Target, a carrier domain-containing protein from a Bacteroidota bacterium: MDKREIREFVVGLLKEKLLLFDISGDELNDKFDLVKSGLLDSMAFIDLIAETEEKYEIEIDFEKLADSPGFSTMGGLISFIINA

Starting nanobody: QVQLVETGGGLVQTGGSLRLSCKASGRTDRVLAYGWFRQAPGKERDFVAKIGVIFGDTTYADSVKGRFTISRDNASNMVYLLMNNLKPEDTAVYYCAALVLIRLGPGIYGTRVYWGQGTQVTVSS

Predicted starting complex, target first:
Amino acid sequence: MDKREIREFVVGLLKEKLLLFDISGDELNDKFDLVKSGLLDSMAFIDLIAETEEKYEIEIDFEKLADSPGFSTMGGLISFIINA
Amino acid sequence: QVQLVETGGGLVQTGGSLRLSCKASGRTDRVLAYGWFRQAPGKERDFVAKIGVIFGDTTYADSVKGRFTISRDNASNMVYLLMNNLKPEDTAVYYCAALVLIRLGPGIYGTRVYWGQGTQVTVSS
């Protein structure tokens, strides 16, 4: 799996919310924070994590995730998934 | 499985303060939230407070808002409940709890709650 593929997967999961808030895929740069922006609440972020785990057949350590810098940004989340 | 051990209970006078501690060990990597519950004699176990692992977000029962503070140290897996301005109605056994995400099958997730043994808090008049 590479960074581009993971990004496309995550953007796909967010498609309805992106359309609702008129957010283009280009605005979802690595520094865009999925939770602090208000796009996702904490429950929706956990749902995103669960769908990612299913897609890539991984099990994410919530304690390590919480300690990861920028874990709720696009870049931070993608980096965490790659290194999982 | 998650093991939870509470400490810090005891006898305190009305208006006093007490801090409960909970040490979490075992398979803690899938814990979504830790919480405190309490059970007075002859009553059901009541929610007191919870803290989410990923975001640190907190929730309190109305009866304890502004008096109790839940906190957590991720490095030590310690969960705390600071109880200020204690009242006789706070008298109960306090239980630490862990809400754990479990995978039941492909795309199917559930939760399980693990409980500590409890610690007695008694608030005298």

The site was a largely helical surface, with a hydrophobic patch (target V35, F45, I46, F62, L65 and F71) bordered by acidic residues (E53, E54, E59, D61, E63 and D67). Binder CDR2 lay on the patch, while CDR1, CDR3 and part of the framework reached the acidic rim. Numbering is sequential along each chain, not by an antibody scheme. Structures and binding effects alike were computed by a model, not measured. Each mutant was made from the best design so far, called the parent.

## Mutant 1: F55I

Binder F55, in CDR2, rested against target V35, S42, F45 and F71. With F55I, the predicted hold on the target was essentially unchanged, and the parent stayed. Isoleucine reached the same residues, while binder I54 gained contact with target F45 and binder D57 hydrogen-bonded to target S42. An aromatic ring seemed unnecessary here.

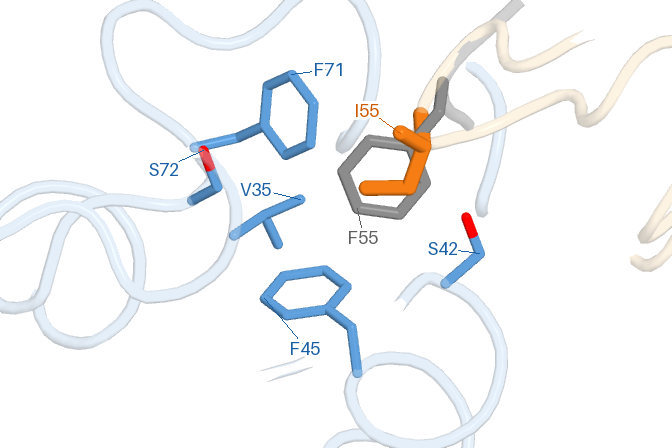
F55I with target V35, S42, F45 and F71; the old side chain is gray, the new one orange and the target's residues blue. Throughout, dashed lines are the polar contacts of just the one model drawn; the discussion ignores those that don't recur across predictions.

## Mutant 2: F55Q

F55Q put an amide in place of the same ring on the hydrophobic patch. Following this mutation, the target was predicted to be bound far worse than by the parent. No reliable pose emerged, but the cost of burying a polar group is a plausible cause.

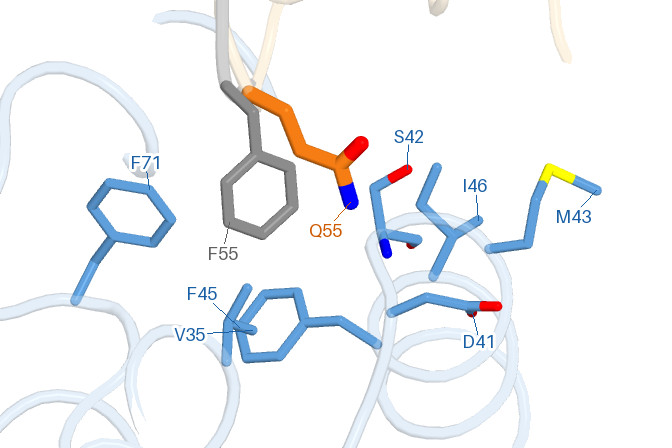
F55Q laid onto the parent's pose, with target V35, S42, F45 and F71.

## Mutant 3: F55V/Y109V

Valines replaced both F55 and CDR3's Y109, which lay against target A50. In the model, the pair seemed inconsequential for binding and was not kept. V55 touched only target S42, and V109 grazed A50. New contacts may have compensated: binder I54 with target F45, binder D57 with S42, and a salt bridge from binder R103 to target E53.

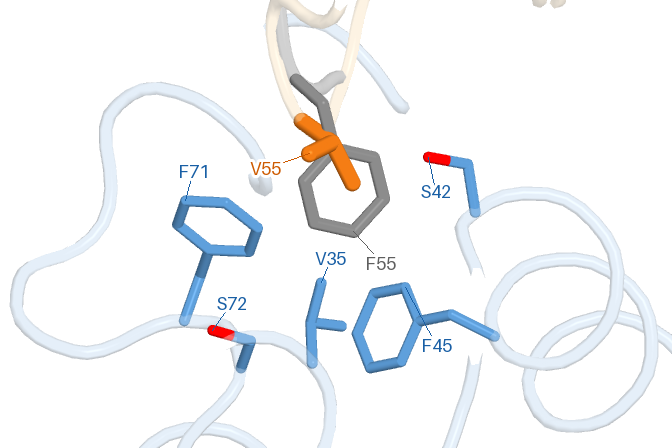
F55V with target V35, S42, F45 and F71.

## Mutant 4: R103K

Binder R103, in CDR3, formed a salt bridge with target E54. Judged against the parent, R103K conferred no real change in predicted binding and was set aside. Lysine kept the bridge, suggesting that either cation could serve.

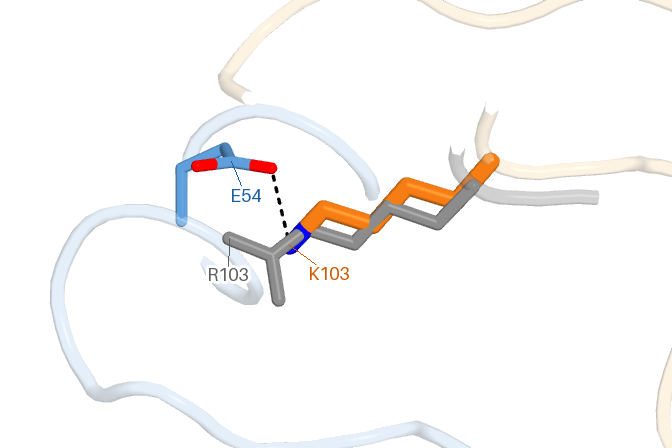
R103K with target E54.

## Mutant 5: D29E

Binder D29, in CDR1, touched target D61 and made a backbone hydrogen bond with F62, its charge close to the like charges of E59 and D61. With D29E, the modelled hold was about the same, so the parent stayed. Glutamate kept the contacts and still faced D61's negative charge, while binder R27 lost its salt bridge to target E59.

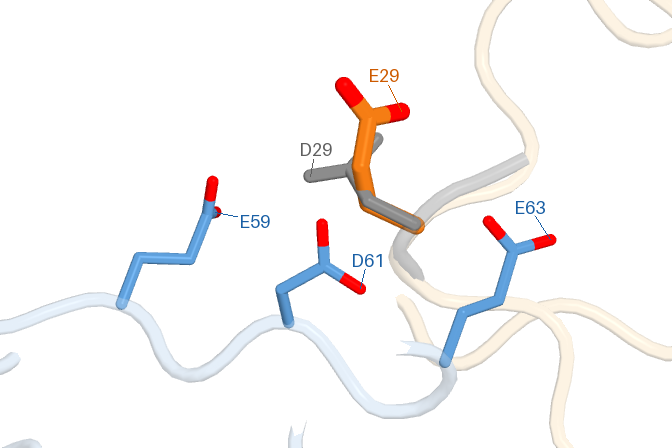
D29E with target E59, D61 and E63.

## Mutant 6: D29S

D29S swapped the same aspartate, beside target E59 and D61, for a small neutral residue. The target was now expected to be bound better, and this mutant became the parent. Serine preserved the D61 contact and the backbone bond, and binder R30 gained a salt bridge to E59. Relief of charge repulsion was the likely reason.

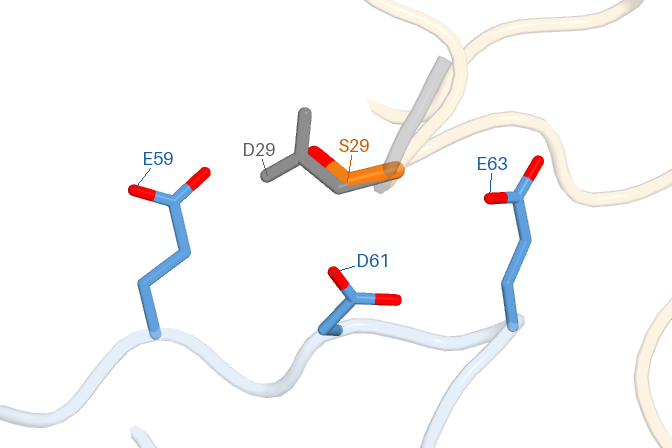
D29S with target E59, D61 and E63.

## Mutant 7: L99D

Binder L99, in CDR3, had no stable contact with the target. Placed in the parent, L99D seemed highly favorable to predicted binding and was carried forward. Aspartate made no stable contact either, and the bridge from binder R30 to target E59 disappeared. The contacts do not explain the gain; an effect on loop shape is only a guess.

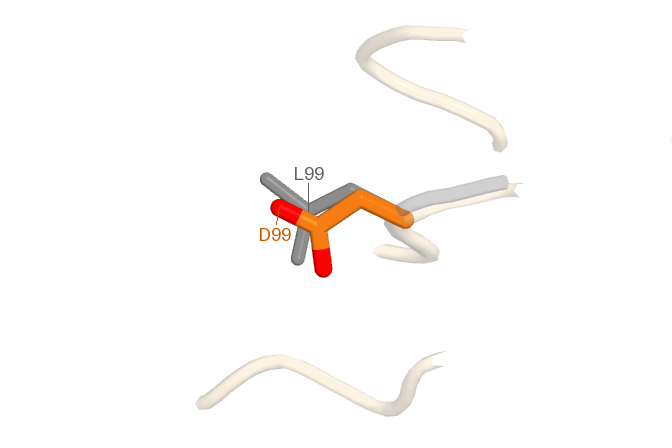
L99D, with no target residue near enough to draw.

## Mutant 8: I54H

Binder I54, in CDR2, nestled against target F62, L65 and F71. Compared with the parent, I54H conferred greatly diminished predicted binding and was dropped. The model could not place this mutant with confidence. A polar imidazole probably suited those hydrophobic neighbors poorly.

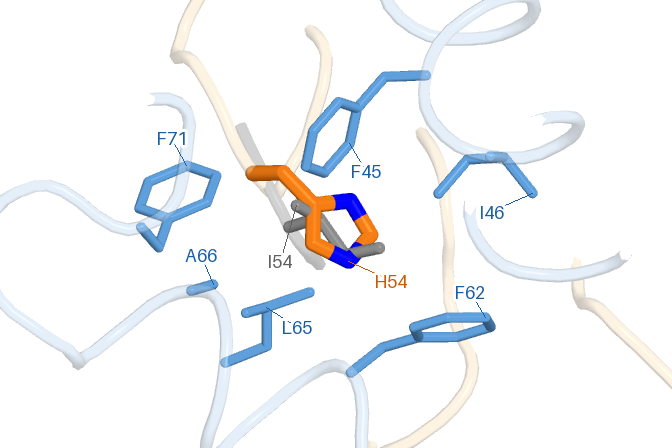
I54H with target F45, F62, L65 and F71.

## Mutant 9: L101F/V113D

In CDR3, L101 touched target F62, while V113 had no lasting target contact. With L101F/V113D, the predicted hold tightened, and the pair entered the parent. F101 spanned target I46, A50 and F62, whereas D113 still had no steady partner. Broader hydrophobic packing is an appealing explanation, but neither mutation was tested alone.

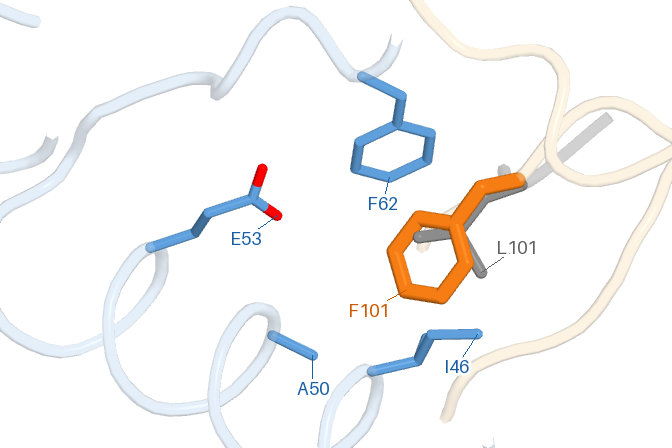
L101F with target I46, A50, E53 and F62.

## Mutant 10: T58L

Binder T58, in CDR2, made no consistent contact with the target. Following T58L, the target was predicted to be bound about as well as by the parent, which was retained. Leucine found no partner either, and binder N77 lost its hydrogen bond to target E63 at no evident cost.

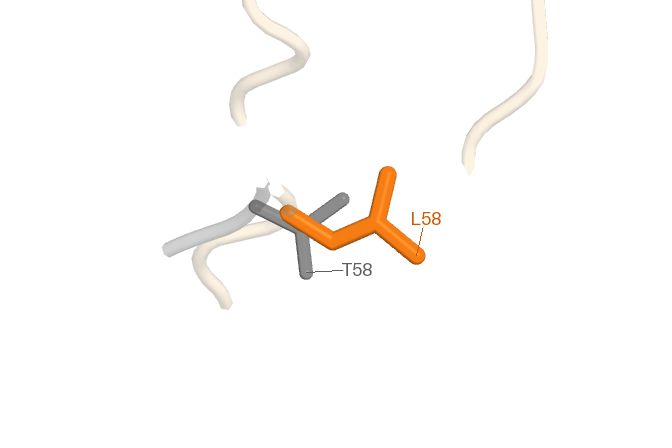
T58L, with no target residue near enough to draw.

## Mutant 11: F55K

Binder F55 still lay against target V35, S42, F45 and F71. In this parent, F55K appeared strongly unfavorable to computed binding and was discarded. Lysine retained V35 and S42 but lost both phenylalanines. As with glutamine, a polar tip probably fitted badly in the hydrophobic patch.

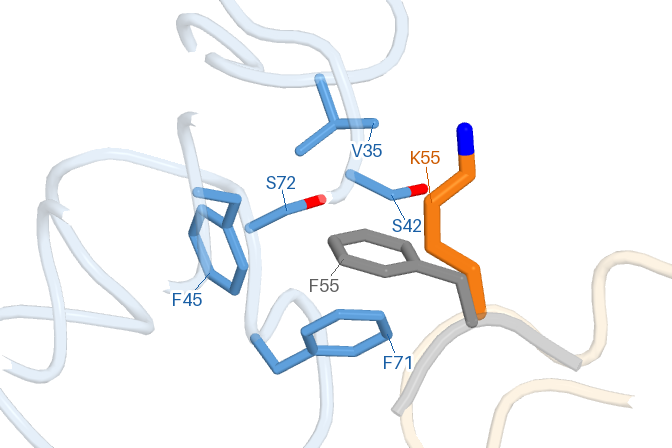
F55K with target V35, S42, F45 and F71.

## Mutant 12: T28R

Binder T28, in CDR1, hydrogen-bonded to target E63. Judged against the parent, T28R conferred no appreciable change in modelled binding and was not adopted. Arginine formed a salt bridge with E63, and binder R30 regained its bridge to target E59. However, framework N74 and N77 lost their hydrogen bonds to E63, so gains and losses may have cancelled.

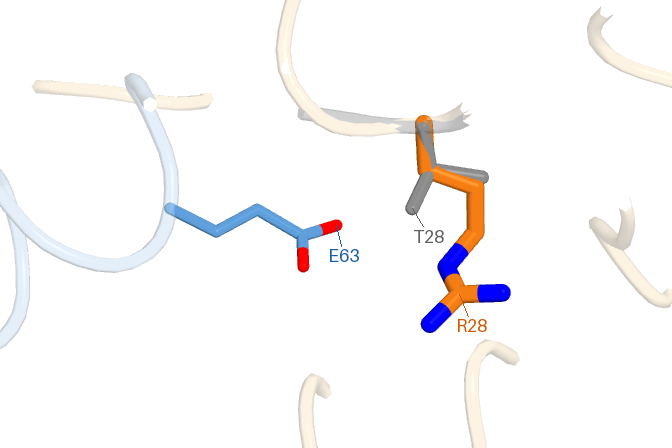
T28R with target E63.

## Mutant 13: R30Q

Binder R30, in CDR1, formed a salt bridge with target E53, leaned on E59 and F62, and hydrogen-bonded to the I60 backbone. With R30Q, the predicted hold loosened, so arginine stayed. Glutamine kept these partners, but the bridge became a hydrogen bond. Binder R27 and S29 gained polar contacts with target E59, while binder R103 lost its packing against E54. The positive charge at position 30 probably mattered.

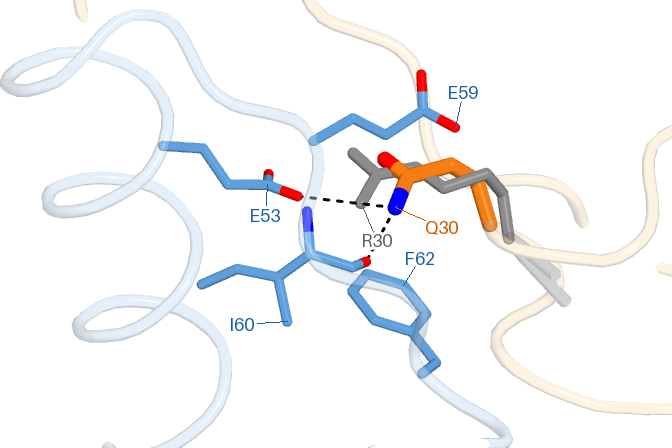
R30Q with target E53, E59, I60 and F62.

## Mutant 14: T28S/S29R

In CDR1, T28 hydrogen-bonded to target E63, and S29 touched D61 and the F62 backbone. Following T28S/S29R, the target was expected to be bound about as well as before, and the parent stood. Those contacts survived, and R29 added a salt bridge to target E59. With the aspartate already gone, a positive charge apparently offered little more, at least in this pairing.

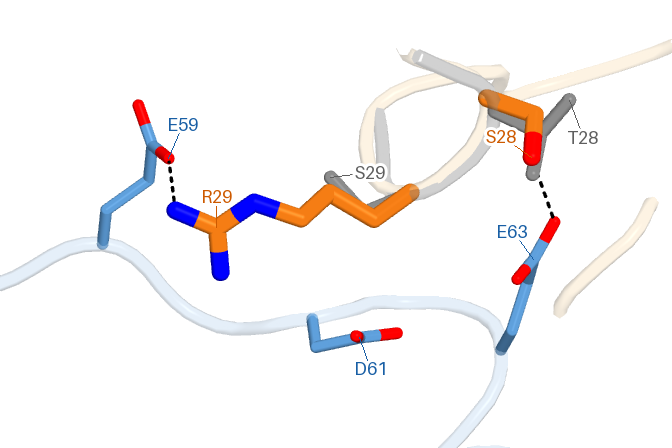
T28S/S29R with target E59, D61 and E63.

## Mutant 15: Y109T

Binder Y109 now lay on target A50 and hydrogen-bonded to its backbone and to E54. Y109T seemed inconsequential for predicted binding and was not kept. Threonine only brushed A50, while binder R30 regained its bridge to target E59. Together with the earlier valine, this suggested that the tyrosine was dispensable.

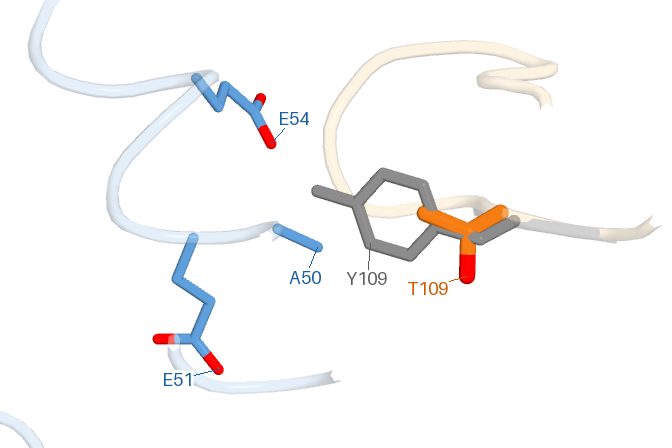
Y109T with target A50, E51 and E54.

## Mutant 16: F55I

F55I returned in a parent carrying D29S/L99D/L101F/V113D, where F55 still met target V35, S42, F45 and F71. Against this parent, it conferred improved predicted binding and was carried forward. Isoleucine kept those partners, and again binder I54 reached target F45 and binder D57 bonded to S42. Binder Y109 gained target I46 but lost its bond to E54, and binder R103 lost its packing against E54. The local changes resembled those of the first mutant, so the different outcome presumably reflected the background.

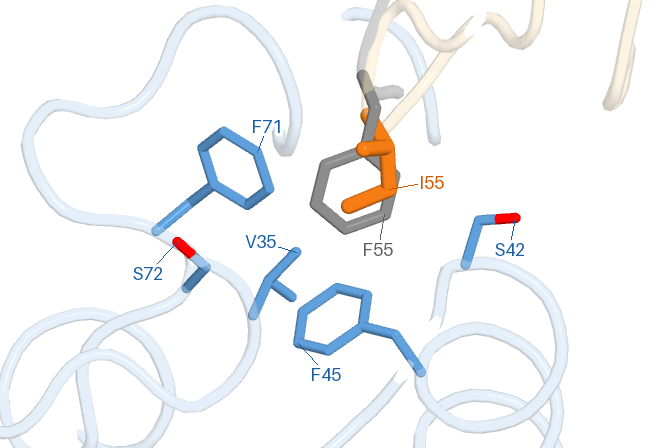
F55I with target V35, S42, F45 and F71.

## Mutant 17: I54L/F101N

Binder I54 contacted target F45, F62, L65 and F71, and binder F101 covered A50 and F62. With I54L/F101N, the computed hold loosened sharply, and the pair was rejected. L54 traded F71 for A66, and N101 lost A50. Binder R103 also lost its bonds to target A50 and E53, and binder Y109 left I46. Poorer hydrophobic packing was a likely cause, though the blame cannot be assigned to either mutation.

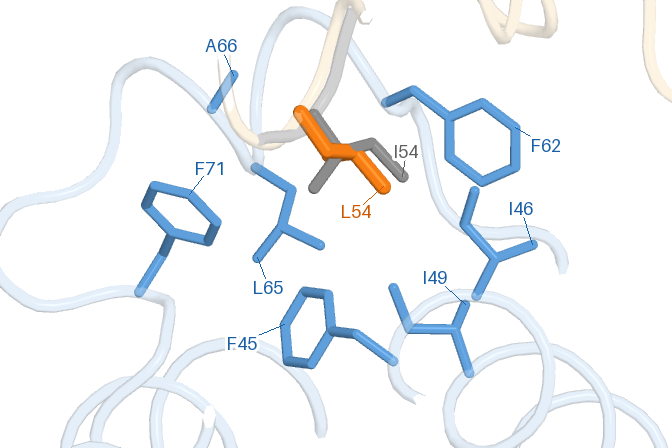
I54L with target F45, F62, L65, A66 and F71.

## Mutant 18: D57Q/R103W

Binder D57, in CDR2, hydrogen-bonded to target S42, while binder R103 bridged to E53 and E54 and bonded to the A50 backbone. Following D57Q/R103W, the target was predicted to be bound far worse, and the parent stayed. Q57 merely skimmed S42, as W103 did A50 and E54. Losing the polar interactions probably explained the drop, but the mutations were not separated.

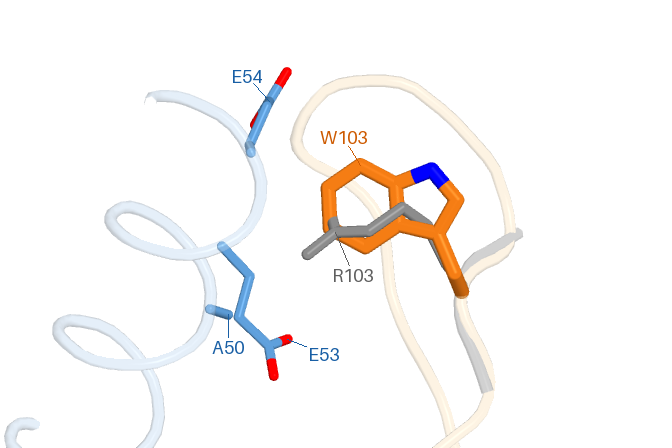
R103W with target A50, E53 and E54.

## Mutant 19: S29A

Binder S29 sat against target D61 and shared a backbone hydrogen bond with F62. S29A appeared to make little difference to modelled binding, and serine was retained. Alanine kept both contacts, suggesting that the earlier gain came from removing the acid and owed little to the hydroxyl.

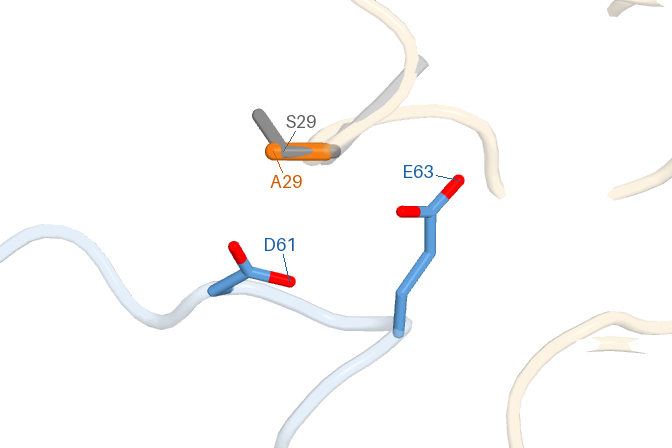
S29A with target D61 and E63.

## The final design and the target's preferences

The best design was mutant 16, carrying D29S/F55I/L99D/L101F/V113D. It had a confidently modelled interface and was predicted to bind far better than the start.

Final sequence: QVQLVETGGGLVQTGGSLRLSCKASGRTSRVLAYGWFRQAPGKERDFVAKIGVIIGDTTYADSVKGRFTISRDNASNMVYLLMNNLKPEDTAVYYCAADVFIRLGPGIYGTRDYWGQGTQVTVSS

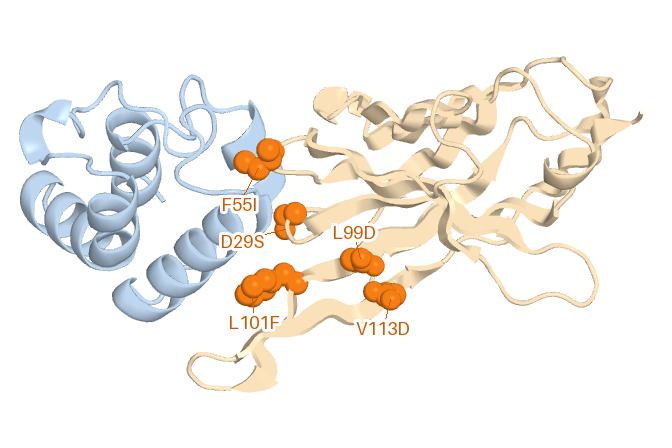
The final complex, with the target pale blue, the binder pale orange and side chains that differ from the start as orange spheres.

The predictions favored a hydrophobic center, with binder I54 and I55 on the patch around target F45 and F71, and binder L32, V53 and F101 around target F62. Position 55 accepted phenylalanine or, in a double mutant, valine, although isoleucine led in the later background. Away from the contacts, binder D99 was strongly favored for unexplained reasons, while D113 was only tested together with F101.

At the acidic rim, the predictions favored arginine at binder position 30 and a cation at 103, facing target E53 and E54. Position 29 needed only a non-acidic residue that preserved its backbone bond to target F62. Binder positions 28 and 109 were tolerant, and extra arginines in CDR1 brought no clear gain. Framework R72, N74 and N77 engaged target E63 but were never varied.

The things to avoid, by these predictions, were polar or charged side chains at binder 54 and 55, an acid at 29, loss of the charge at 30, and the combinations I54L/F101N and D57Q/R103W.